How can a binder grip a surface that offers mostly small side chains and exposed backbone? That is the problem posed by this largely helical site on an HTH arsR-type domain-containing protein from Pseudomonadota. Glycine, alanine, serine and proline lie among a few larger aromatic and charged residues, so a partner must fit closely while satisfying the polar groups it covers.

The target sequence is: MDSNLVVRALGALAHESRLAIFRALVVAGPEGMPAGEIAQQLGLSPSGLSFHLKDLSHAGLVNSEQKGRFIFYSANFDAMNGLLGFLTENCCAGADCSVQGASQCQGAKS

The starting binder is a nanobody: EVQLVESGGGLVQPGGSLTLSCAASGFSISTYGLAWYRQAPGKKRELVAGIETNGETGYMDSVKGRFTISRDNAKNSVYLQMNSLRAEDTAVYYCAAERYEYYEPVAYWGQGTLVTVSS

In silico complex, binder last:
């Protein structure tokens, strides 16, 4: 994942409501959830949610799909995995640098 | 009687500034998200700025850094400070009180105030 895209994604996630939205979509899984449910679950006004979803979408972190009358939003798991991969690649010169949980820093066999 | 009343619109030169005000009566804004929308001639009404009950704000891309929304629950009012105005900002601006219902978001609309940006 290109560092310019990483900076854009981190910038979009550096906000309490946008982080909460993204985490809720990660929990919902690949099928996502309708915009109305996101607003209700997080206590966001429709305009507030609209601005946050636009920022997340522009950063490539969420996708949308219209299913009937509802617009479903889902986390872009490829983008999330690319971001995590960028942040953890070559960590500790190939050694394990997991601090608070499981790490996938498993480059060359060690 | 429930009302939202906008004021502060007018004619201004490019690069100029205006402050729009919206006063609510007949209800308290404290439990509503508040927003400013605008409608230019021949265009659909579009969301410009919003402010949550906790003070969190959002803006459309073309106005970020130039417009500032604020609320004063004690004065039952919402404001839009518009700086560095451009010709494309010309529109009727509407104040809205939003309910936490995504599919019918606006509980109350104001009547609109005209902003004209022209040399």
């Amino acid at each position: 994942m290109d560092s310019n895209l990483v900076v854009r994604a981190l910038g979009a996630l550096a906000h309490e409501s946008r982080l909460a939205i993204f985490r809720a979509l990660v929990v919902a899984g690949p099928e996502g959830m309708p915009a109305g449910e996101i607003a209700q679950q997080l206590g966001l006004s429709p305009s507030g949610l609209s601005f946050h979803l636009k920022d997340l979408s522009h950063a490539g972190l969420v996708n949308s799909e219209q299913k009937g009358r509802f617009i479903f939003y889902s986390a872009n798991f490829d983008a999330m995995n690319g971001l995590l991969g960028f942040l953890t690649e070559n960590c500790c010169a190939g050694a394990d640098c997991s601090v608070q949980g499981a790490s996938q820093c498993q480059g060359a066999k060690s | 009687e429930v009302q939202l009343v906008e004021s502060g619109g007018g004619l201004v030169q490019p690069g100029g500034s205006l402050t729009l005000s919206c006063a609510a009566s007949g209800f308290s804004i404290s439990t509503y998200g508040l927003a400013w929308y605008r409608q230019a001639p021949g265009k659909k009404r579009e969301l410009v700025a919003g402010i949550e009950t906790n003070g969190e704000t959002g803006y459309m891309d073309s106005v970020k850094g130039r417009f500032t929304i604020s609320r004063d629950n004690a004065k039952n009012s919402v404001y839009l400070q518009m700086n560095s105005l451009r010709a494309e900002d010309t529109a009727v601006y509407y104040c809205a009180a939003e309910r936490y219902e995504y599919y019918e978001p606006v509980a109350y609309w104001g009547q609109g105030t005209l902003v004209t940006v022209s040399s």

Both chains are numbered sequentially, without an antibody numbering scheme. Every structure and every change in binding here comes from computation, not measurement. Mutations are always in the binder, and each design is made from and compared with the best so far, called the parent.

## Design 1: Gly50Leu

Gly50, in the binder's CDR2 loop, only grazes target Ser47 and Phe51. What happens when Gly50Leu places a large hydrophobic side chain there?

The design scores below the parent and is set aside. No reliable pose emerges, so the cause is uncertain, but there may be too little room for leucine.

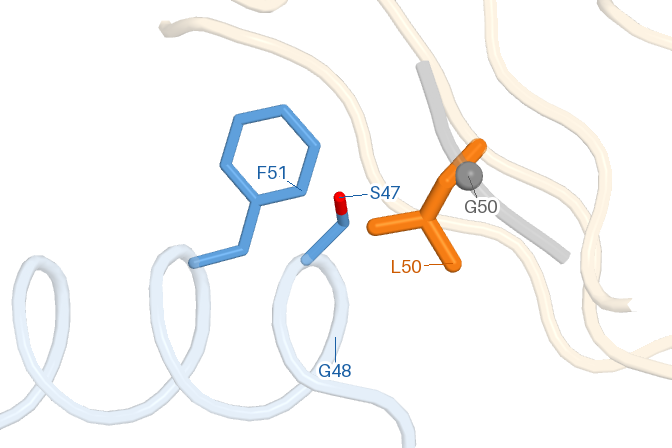
Gly50Leu, with the old residue in gray, the new one in orange, and target Ser47, Gly48 and Phe51 in blue. The close-ups each come from a single predicted structure, whose polar contacts are dashed; the text follows the consensus of the predictions, so the two can differ.

## Design 2: Glu52Arg/Tyr59Arg/Tyr100Phe

Binder Glu52 hydrogen-bonds to the side chain and backbone of target Ser45, Tyr59 brushes target Phe51, and Tyr100 rests on target Gly43, Leu44 and Ser45. How does Glu52Arg/Tyr59Arg/Tyr100Phe fare?

It ranks far lower, with no dependable pose. Arginine cannot accept hydrogen bonds as glutamate does, which is a plausible cause, though the mutations are not tested separately.

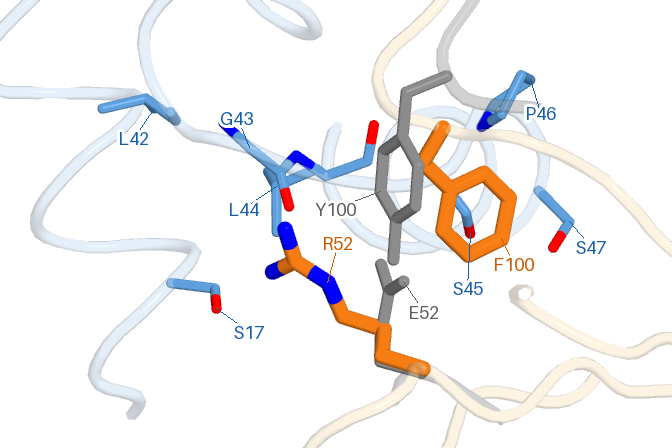
Glu52Arg and Tyr100Phe laid onto the parent's pose, near target Gly43, Leu44 and Ser45.

## Design 3: Arg99Thr

Arg99, in the binder's CDR3 loop, hardly reaches target Pro46. What does Arg99Thr do by making it short and neutral?

The modelled interface improves, and this design becomes the parent. Thr99 has just as little contact, while binder Tyr102 gains packing on target Ala39 and Tyr100 loses target Gly43. The benefit may be indirect, through the shape of the loop.

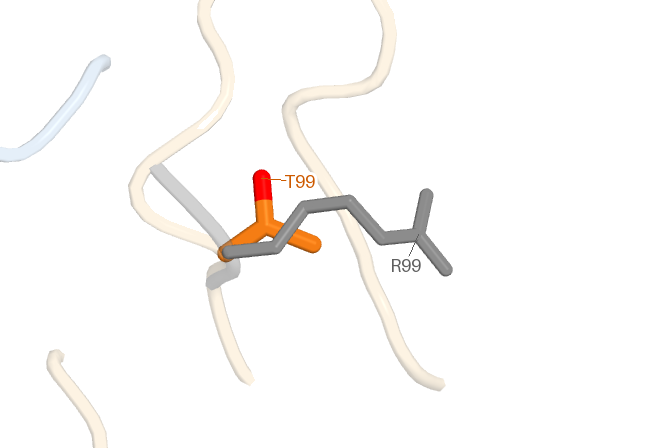
Arg99Thr, with no target residue near enough to be drawn.

## Design 4: Glu56Gln/Tyr100Ser/Pro105Trp

Binder Glu56 hydrogen-bonds to target His15, Tyr100 lies against target Leu44 and Ser45, and Pro105 meets target Pro46. What follows from Glu56Gln/Tyr100Ser/Pro105Trp?

The combination is computed to be strongly unfavorable, and the binder cannot be placed with confidence. Removing an aromatic ring and replacing a rigid proline could both disturb CDR3, but the blame cannot be divided.

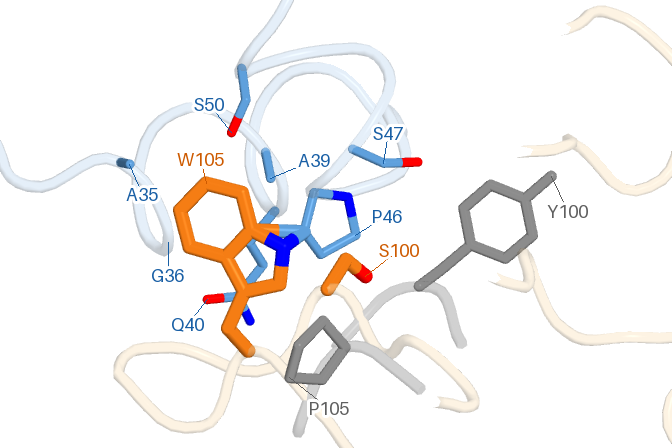
Tyr100Ser and Pro105Trp, with target residues including Gly36, Ala39 and Pro46.

## Design 5: Gly58Tyr

Gly58, in CDR2, makes only glancing contact with target Phe51. How does the ring added by Gly58Tyr affect the design?

It ranks lower than the parent. Tyr58 packs against target Gly48, Phe51 and His52, but the salt bridge from binder Lys64 to target Asp55 disappears. In this setting, the new packing apparently does not repay the cost of accommodating the ring.

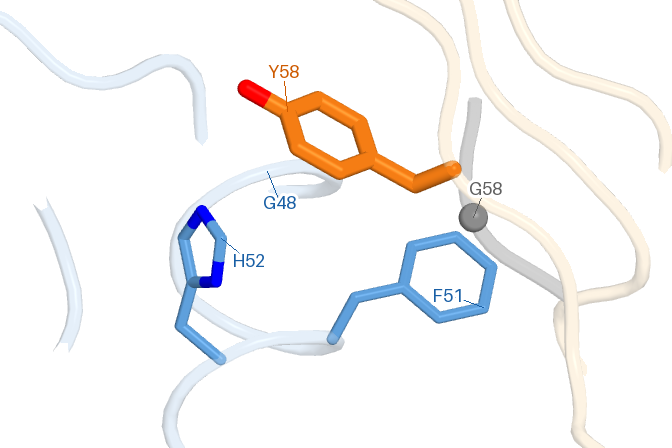
Gly58Tyr beside target Gly48, Phe51 and His52.

## Design 6: Tyr103Leu

Tyr103, in CDR3, leans on target Gly36 and Phe70. What comes of trading aromatic for aliphatic with Tyr103Leu?

The design scores about level with the parent, which is retained. Leu103 keeps target Phe70 and loses Gly36, while binder Tyr100 regains target Gly43. A hydrophobic side chain without a ring may be enough here.

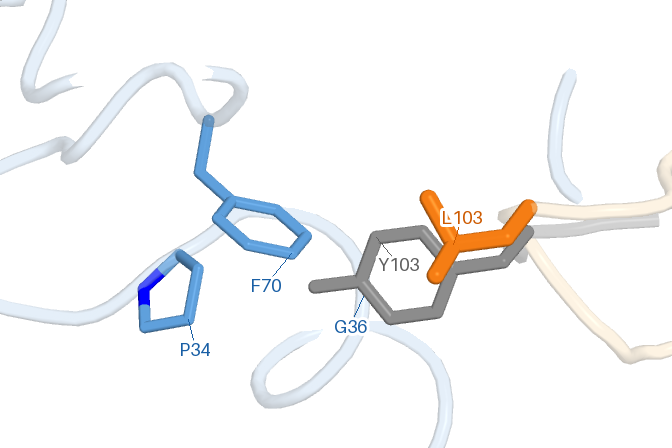
Tyr103Leu near target Pro34, Gly36 and Phe70.

## Design 7: Glu56Ile

Glu56, in CDR2, forms a hydrogen bond with target His15. How does the interface respond when Glu56Ile makes this position nonpolar?

The modelled interface deteriorates. Ile56 scarcely touches His15, binder Tyr102 loses target Ala39 and Leu49, and Tyr103 loses target Gly36. The likely problem is that a polar contact is given up with nothing in return.

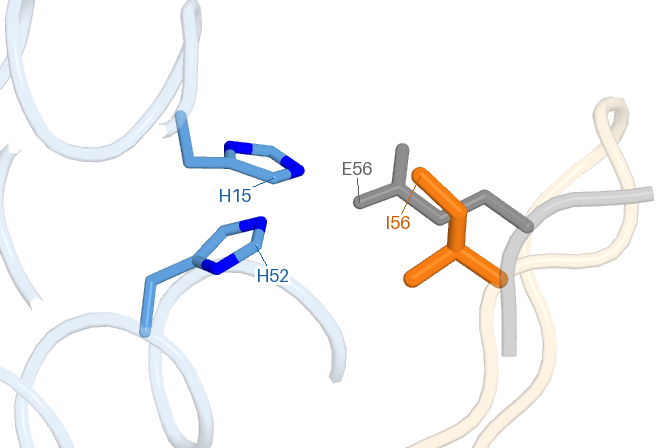
Glu56Ile with target His15 and His52.

## Design 8: Glu52Gln/Gly58Lys/Tyr59Phe

Binder Glu52 hydrogen-bonds to target Ser45. Gly58 and Tyr59 skim target Phe51, and the tyrosine also skims target Lys54. Where does Glu52Gln/Gly58Lys/Tyr59Phe land?

It scores far below the parent and yields no trustworthy pose. Removing an acid and adding a lysine makes CDR2 more positive, which may suit this surface poorly, though no single cause is isolated.

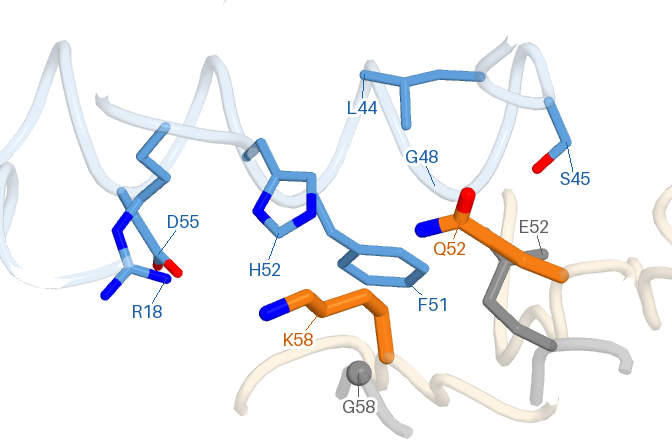
Glu52Gln and Gly58Lys, with target residues including Arg18, Ser45, Phe51 and His52.

## Design 9: Glu52Met/Tyr103Gly/Pro105Ala

Besides the bond from binder Glu52 to target Ser45, the parent sets Tyr103 against target Gly36 and Phe70, and Pro105 against target Pro46. What does Glu52Met/Tyr103Gly/Pro105Ala do?

The design ranks far lower, and its pose is unresolved. Methionine is a poor hydrogen-bond partner, and glycine and alanine offer less surface and more flexibility, so several losses may add up.

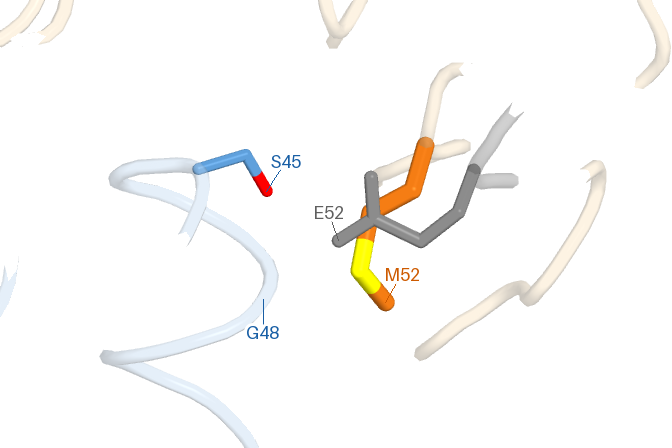
Glu52Met beside target Ser45 and Gly48.

## Design 10: Glu52Asn/Glu98Phe/Tyr103His

Glu98, in CDR3, packs on target Pro46 and Ser47 and hydrogen-bonds to that serine's side chain and backbone. Binder Glu52 engages target Ser45, and Tyr103 covers target Gly36 and Phe70. How does Glu52Asn/Glu98Phe/Tyr103His compare?

It is computed to be very unfavorable, with no reliable placement. Losing the carboxylates that face the target serines is a reasonable explanation, although the new histidine could contribute.

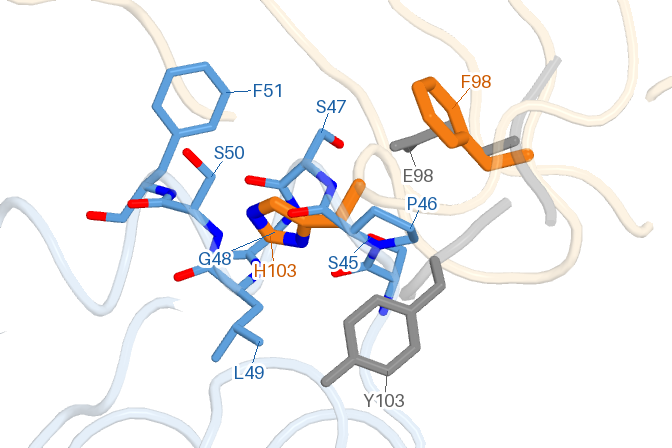
Glu98Phe and Tyr103His laid onto the parent's pose, with target residues including Pro46 and Ser47.

## Design 11: Glu98Met/Tyr102Leu/Pro105Tyr

Binder Glu98 bonds to target Ser47, Pro105 touches target Pro46, and Tyr102 spreads over target Ala35, Gly36, Ala39 and Leu49. What is the effect of Glu98Met/Tyr102Leu/Pro105Tyr?

The result scores far below the parent. Its pose is too uncertain to read contacts from, but it may miss both the carboxylate and the flat ring that lies across small target residues.

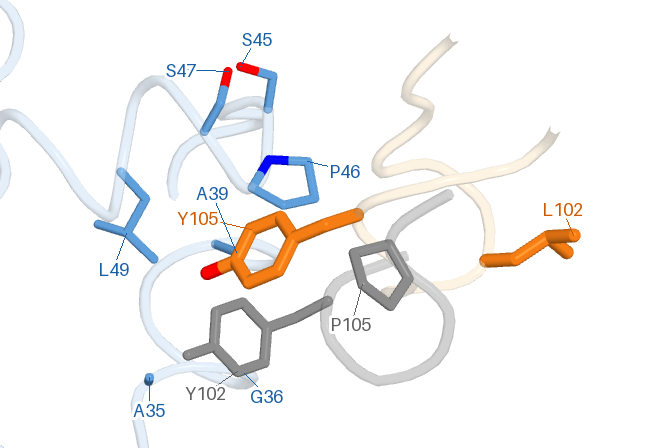
Tyr102Leu and Pro105Tyr laid onto the parent's pose, near target Ala35, Gly36, Ala39, Pro46 and Leu49.

## Design 12: Tyr100Trp

Binder Tyr100 sits on the target loop at Leu44 and Ser45. What does the larger ring of Tyr100Trp bring?

The design ranks lower. Trp100 packs on target Gly43 and Leu44 and hydrogen-bonds to their backbone, and binder Glu52 engages target Ser45 more fully. However, binder Tyr102 loses target Ala35 and Ala39, and Lys64 loses its salt bridge to target Asp55. The local gain seems to cost fit elsewhere.

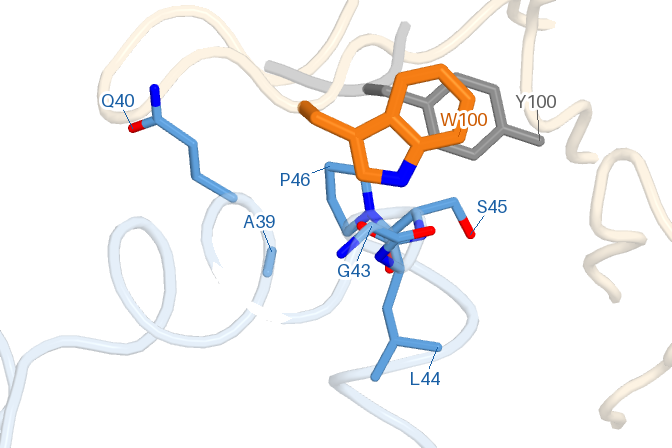
Tyr100Trp with target residues including Gly43, Leu44 and Ser45.

## Design 13: Thr99Ile

Binder Thr99 has only marginal contact with target Pro46. What happens when Thr99Ile keeps the branching but removes the hydroxyl?

This design scores above the parent and replaces it. Ile99 remains marginal, but binder Glu52 gains packing and a backbone hydrogen bond at target Ser45, and Tyr100 reaches target Gly36. The Lys64 salt bridge is lost, as is the packing of binder Glu98 on target Ser47 and of Tyr102 on target Ala35. These mixed changes suggest an indirect effect without clearly explaining it.

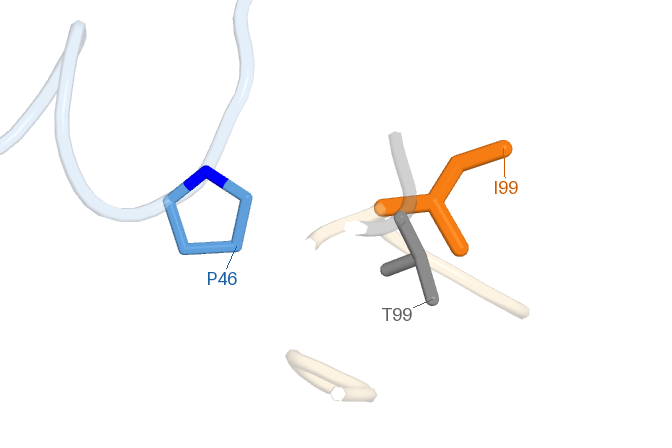
Thr99Ile near target Pro46.

## Design 14: Glu56Ile

In the Ile99 parent, binder Glu56 hydrogen-bonds to target His15, Ser17 and His52. How does Glu56Ile behave on this background?

The mutation is computed to be unfavorable. Ile56 merely brushes His15, and the lost hydrogen bonds again appear to go uncompensated.

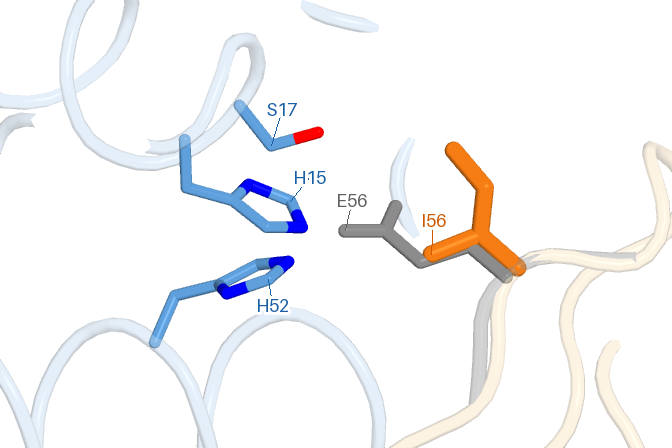
Glu56Ile facing target His15, Ser17 and His52.

## Design 15: Glu56Thr

Glu56Thr offers a short polar side chain in place of the glutamate bonded to target His15, Ser17 and His52. What difference does that make?

The modelled interface deteriorates. Thr56 makes no lasting contact with the target, probably because it is too short to reach the glutamate's partners.

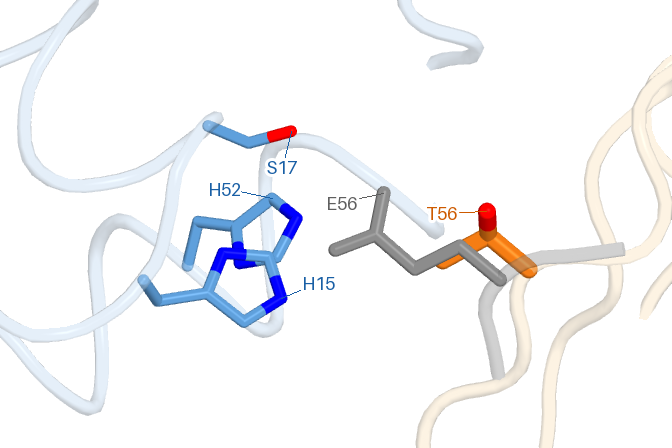
Glu56Thr with target His15, Ser17 and His52.

## Design 16: Ala35Val/Gly50Val/Tyr59Val

The binder's own Ala35, in CDR1, grazes target Ser47. Gly50 is similarly faint against target Ser47 and Phe51, as is Tyr59 against Phe51. How does Ala35Val/Gly50Val/Tyr59Val perform?

It scores below the parent. Val35 packs on target Ser47, Val50 packs on target Gly48 and Phe51, and Val59 stays peripheral, while binder Tyr37 gains a hydrogen bond to Ser47. These added contacts do not explain the decline; crowding within the binder is one possibility.

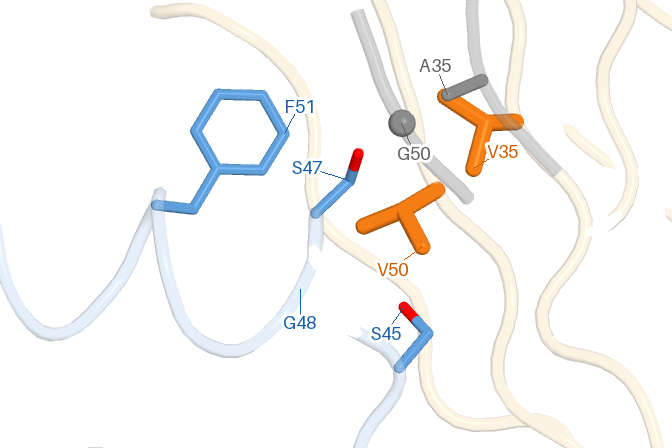
Gly50Val and Ala35Val near target Ser45, Ser47, Gly48 and Phe51.

## Design 17: Glu56Ile/Gly58Tyr/Ile99Arg

Binder Glu56 bonds to target His15, Ser17 and His52, while Gly58 and Ile99 hardly touch target Phe51 and Pro46, respectively. What results from Glu56Ile/Gly58Tyr/Ile99Arg?

The design ranks higher and becomes the parent. The pose shifts: Ile56 packs on target Glu16, and Tyr58 lies against target Gly48, Phe51 and His52, hydrogen-bonding to the Gly48 backbone. Binder Tyr37 now bonds to target Ser47, and the backbone of binder Thr57 to target His15. In exchange, binder Leu47 leaves target Ser47, Tyr100 leaves target Gly36 and Ala39, and Lys64 approaches the like charge of target Arg18.

Ile56 and Tyr58 are each unfavorable alone in earlier parents, so they may depend on each other in the shifted pose. The part played by restoring Arg99 is not isolated.

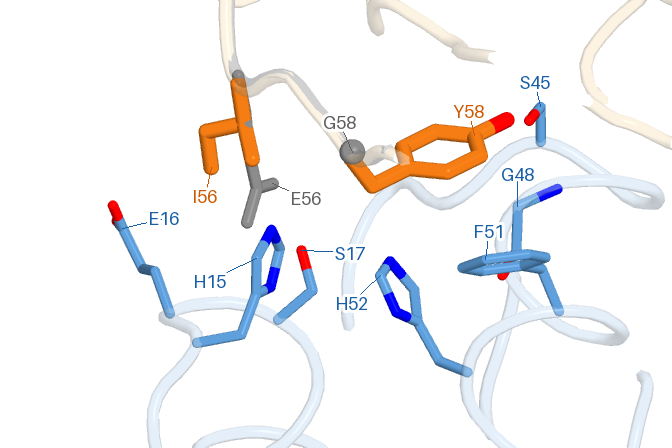
Gly58Tyr and Glu56Ile, with the old binder laid onto the new pose, near target His15, Glu16, Gly48, Phe51 and His52.

## Design 18: Tyr58Thr

Binder Tyr58 covers target Gly48, Phe51 and His52 and bonds to the Gly48 backbone. What happens when Tyr58Thr puts a hydroxyl on a shorter side chain?

The modelled interface deteriorates sharply. Thr58 retains only Phe51, and binder Tyr100 moves from target Gly43 and Leu44 to target Ala35, Gly36 and Ala39. The ring probably supplies both packing surface and the reach its hydroxyl needs.

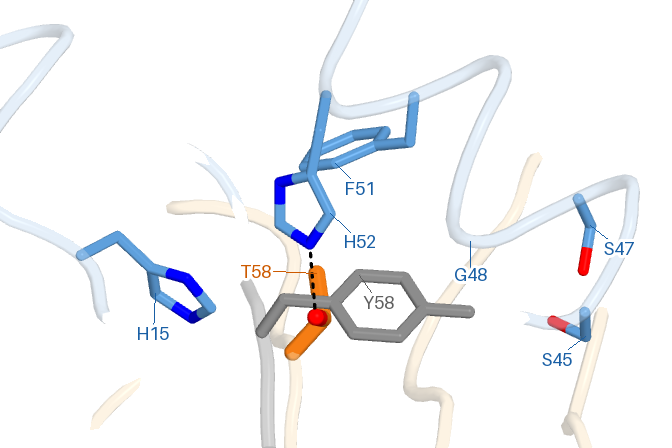
Tyr58Thr with target residues including Gly48, Phe51 and His52.

## Design 19: Tyr58Ser

Tyr58Ser replaces the same tyrosine, set against target Gly48, Phe51 and His52, with an unbranched alcohol. How does it rank?

It ranks far lower than the parent. Ser58 touches Phe51 and hydrogen-bonds to His52, but loses Gly48. Binder Leu47 and Pro105 gain packing, while Tyr102 loses target Leu49 and Tyr103 loses target Gly36. A hydroxyl alone seems unable to stand in for tyrosine.

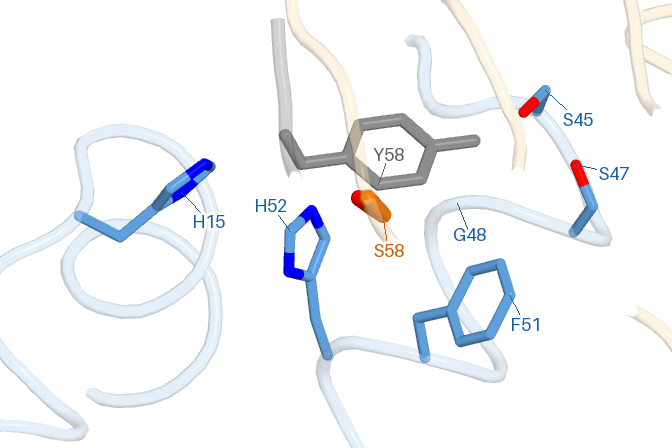
Tyr58Ser with target residues including Gly48, Phe51 and His52.

## What this target wants

The best design overall is design 17, which scores far above the start. With position 99 back to arginine, it differs from the start only by Glu56Ile/Gly58Tyr, and its interface is predicted with confidence.

Its sequence is: EVQLVESGGGLVQPGGSLTLSCAASGFSISTYGLAWYRQAPGKKRELVAGIETNGITYYMDSVKGRFTISRDNAKNSVYLQMNSLRAEDTAVYYCAAERYEYYEPVAYWGQGTLVTVSS

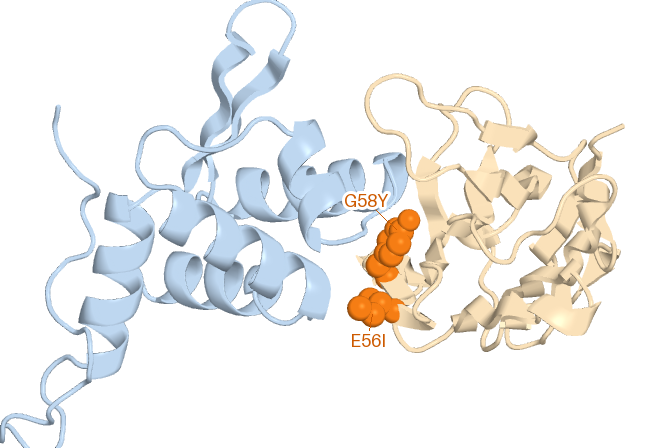
The final complex, with the target in pale blue, the binder in pale orange, and side chains that differ from the start as orange spheres.

The predictions favor a polar center, with binder Glu52 and Glu98 bonding to the side chains and backbones of target Ser45 and Ser47, respectively, assisted by framework Tyr37. Every design that replaces either glutamate ranks far lower, although each carries other mutations too.

Around that center, they favor tyrosines lying across small residues and exposed backbone. The clearest case is binder Tyr58 on target Gly48, Phe51 and His52, with framework Leu47 and Met60 also against Phe51. Binder Tyr100 covers target Gly43 to Ser45, and Tyr102 covers target Ala35, Gly36, Ala39, Pro46 and Leu49. Binder position 103, beside target Phe70, tolerates leucine in the parent tested.

Binder position 56 depends on context: glutamate is preferred in the original pose, while isoleucine is favored only alongside Tyr58 and Arg99. Position 99 appears to act indirectly. The predictions discourage bulk at binder position 50, tryptophan at 100, small alcohols in place of Tyr58, and any exchange that gives up hydrogen bonds without a compensating fit.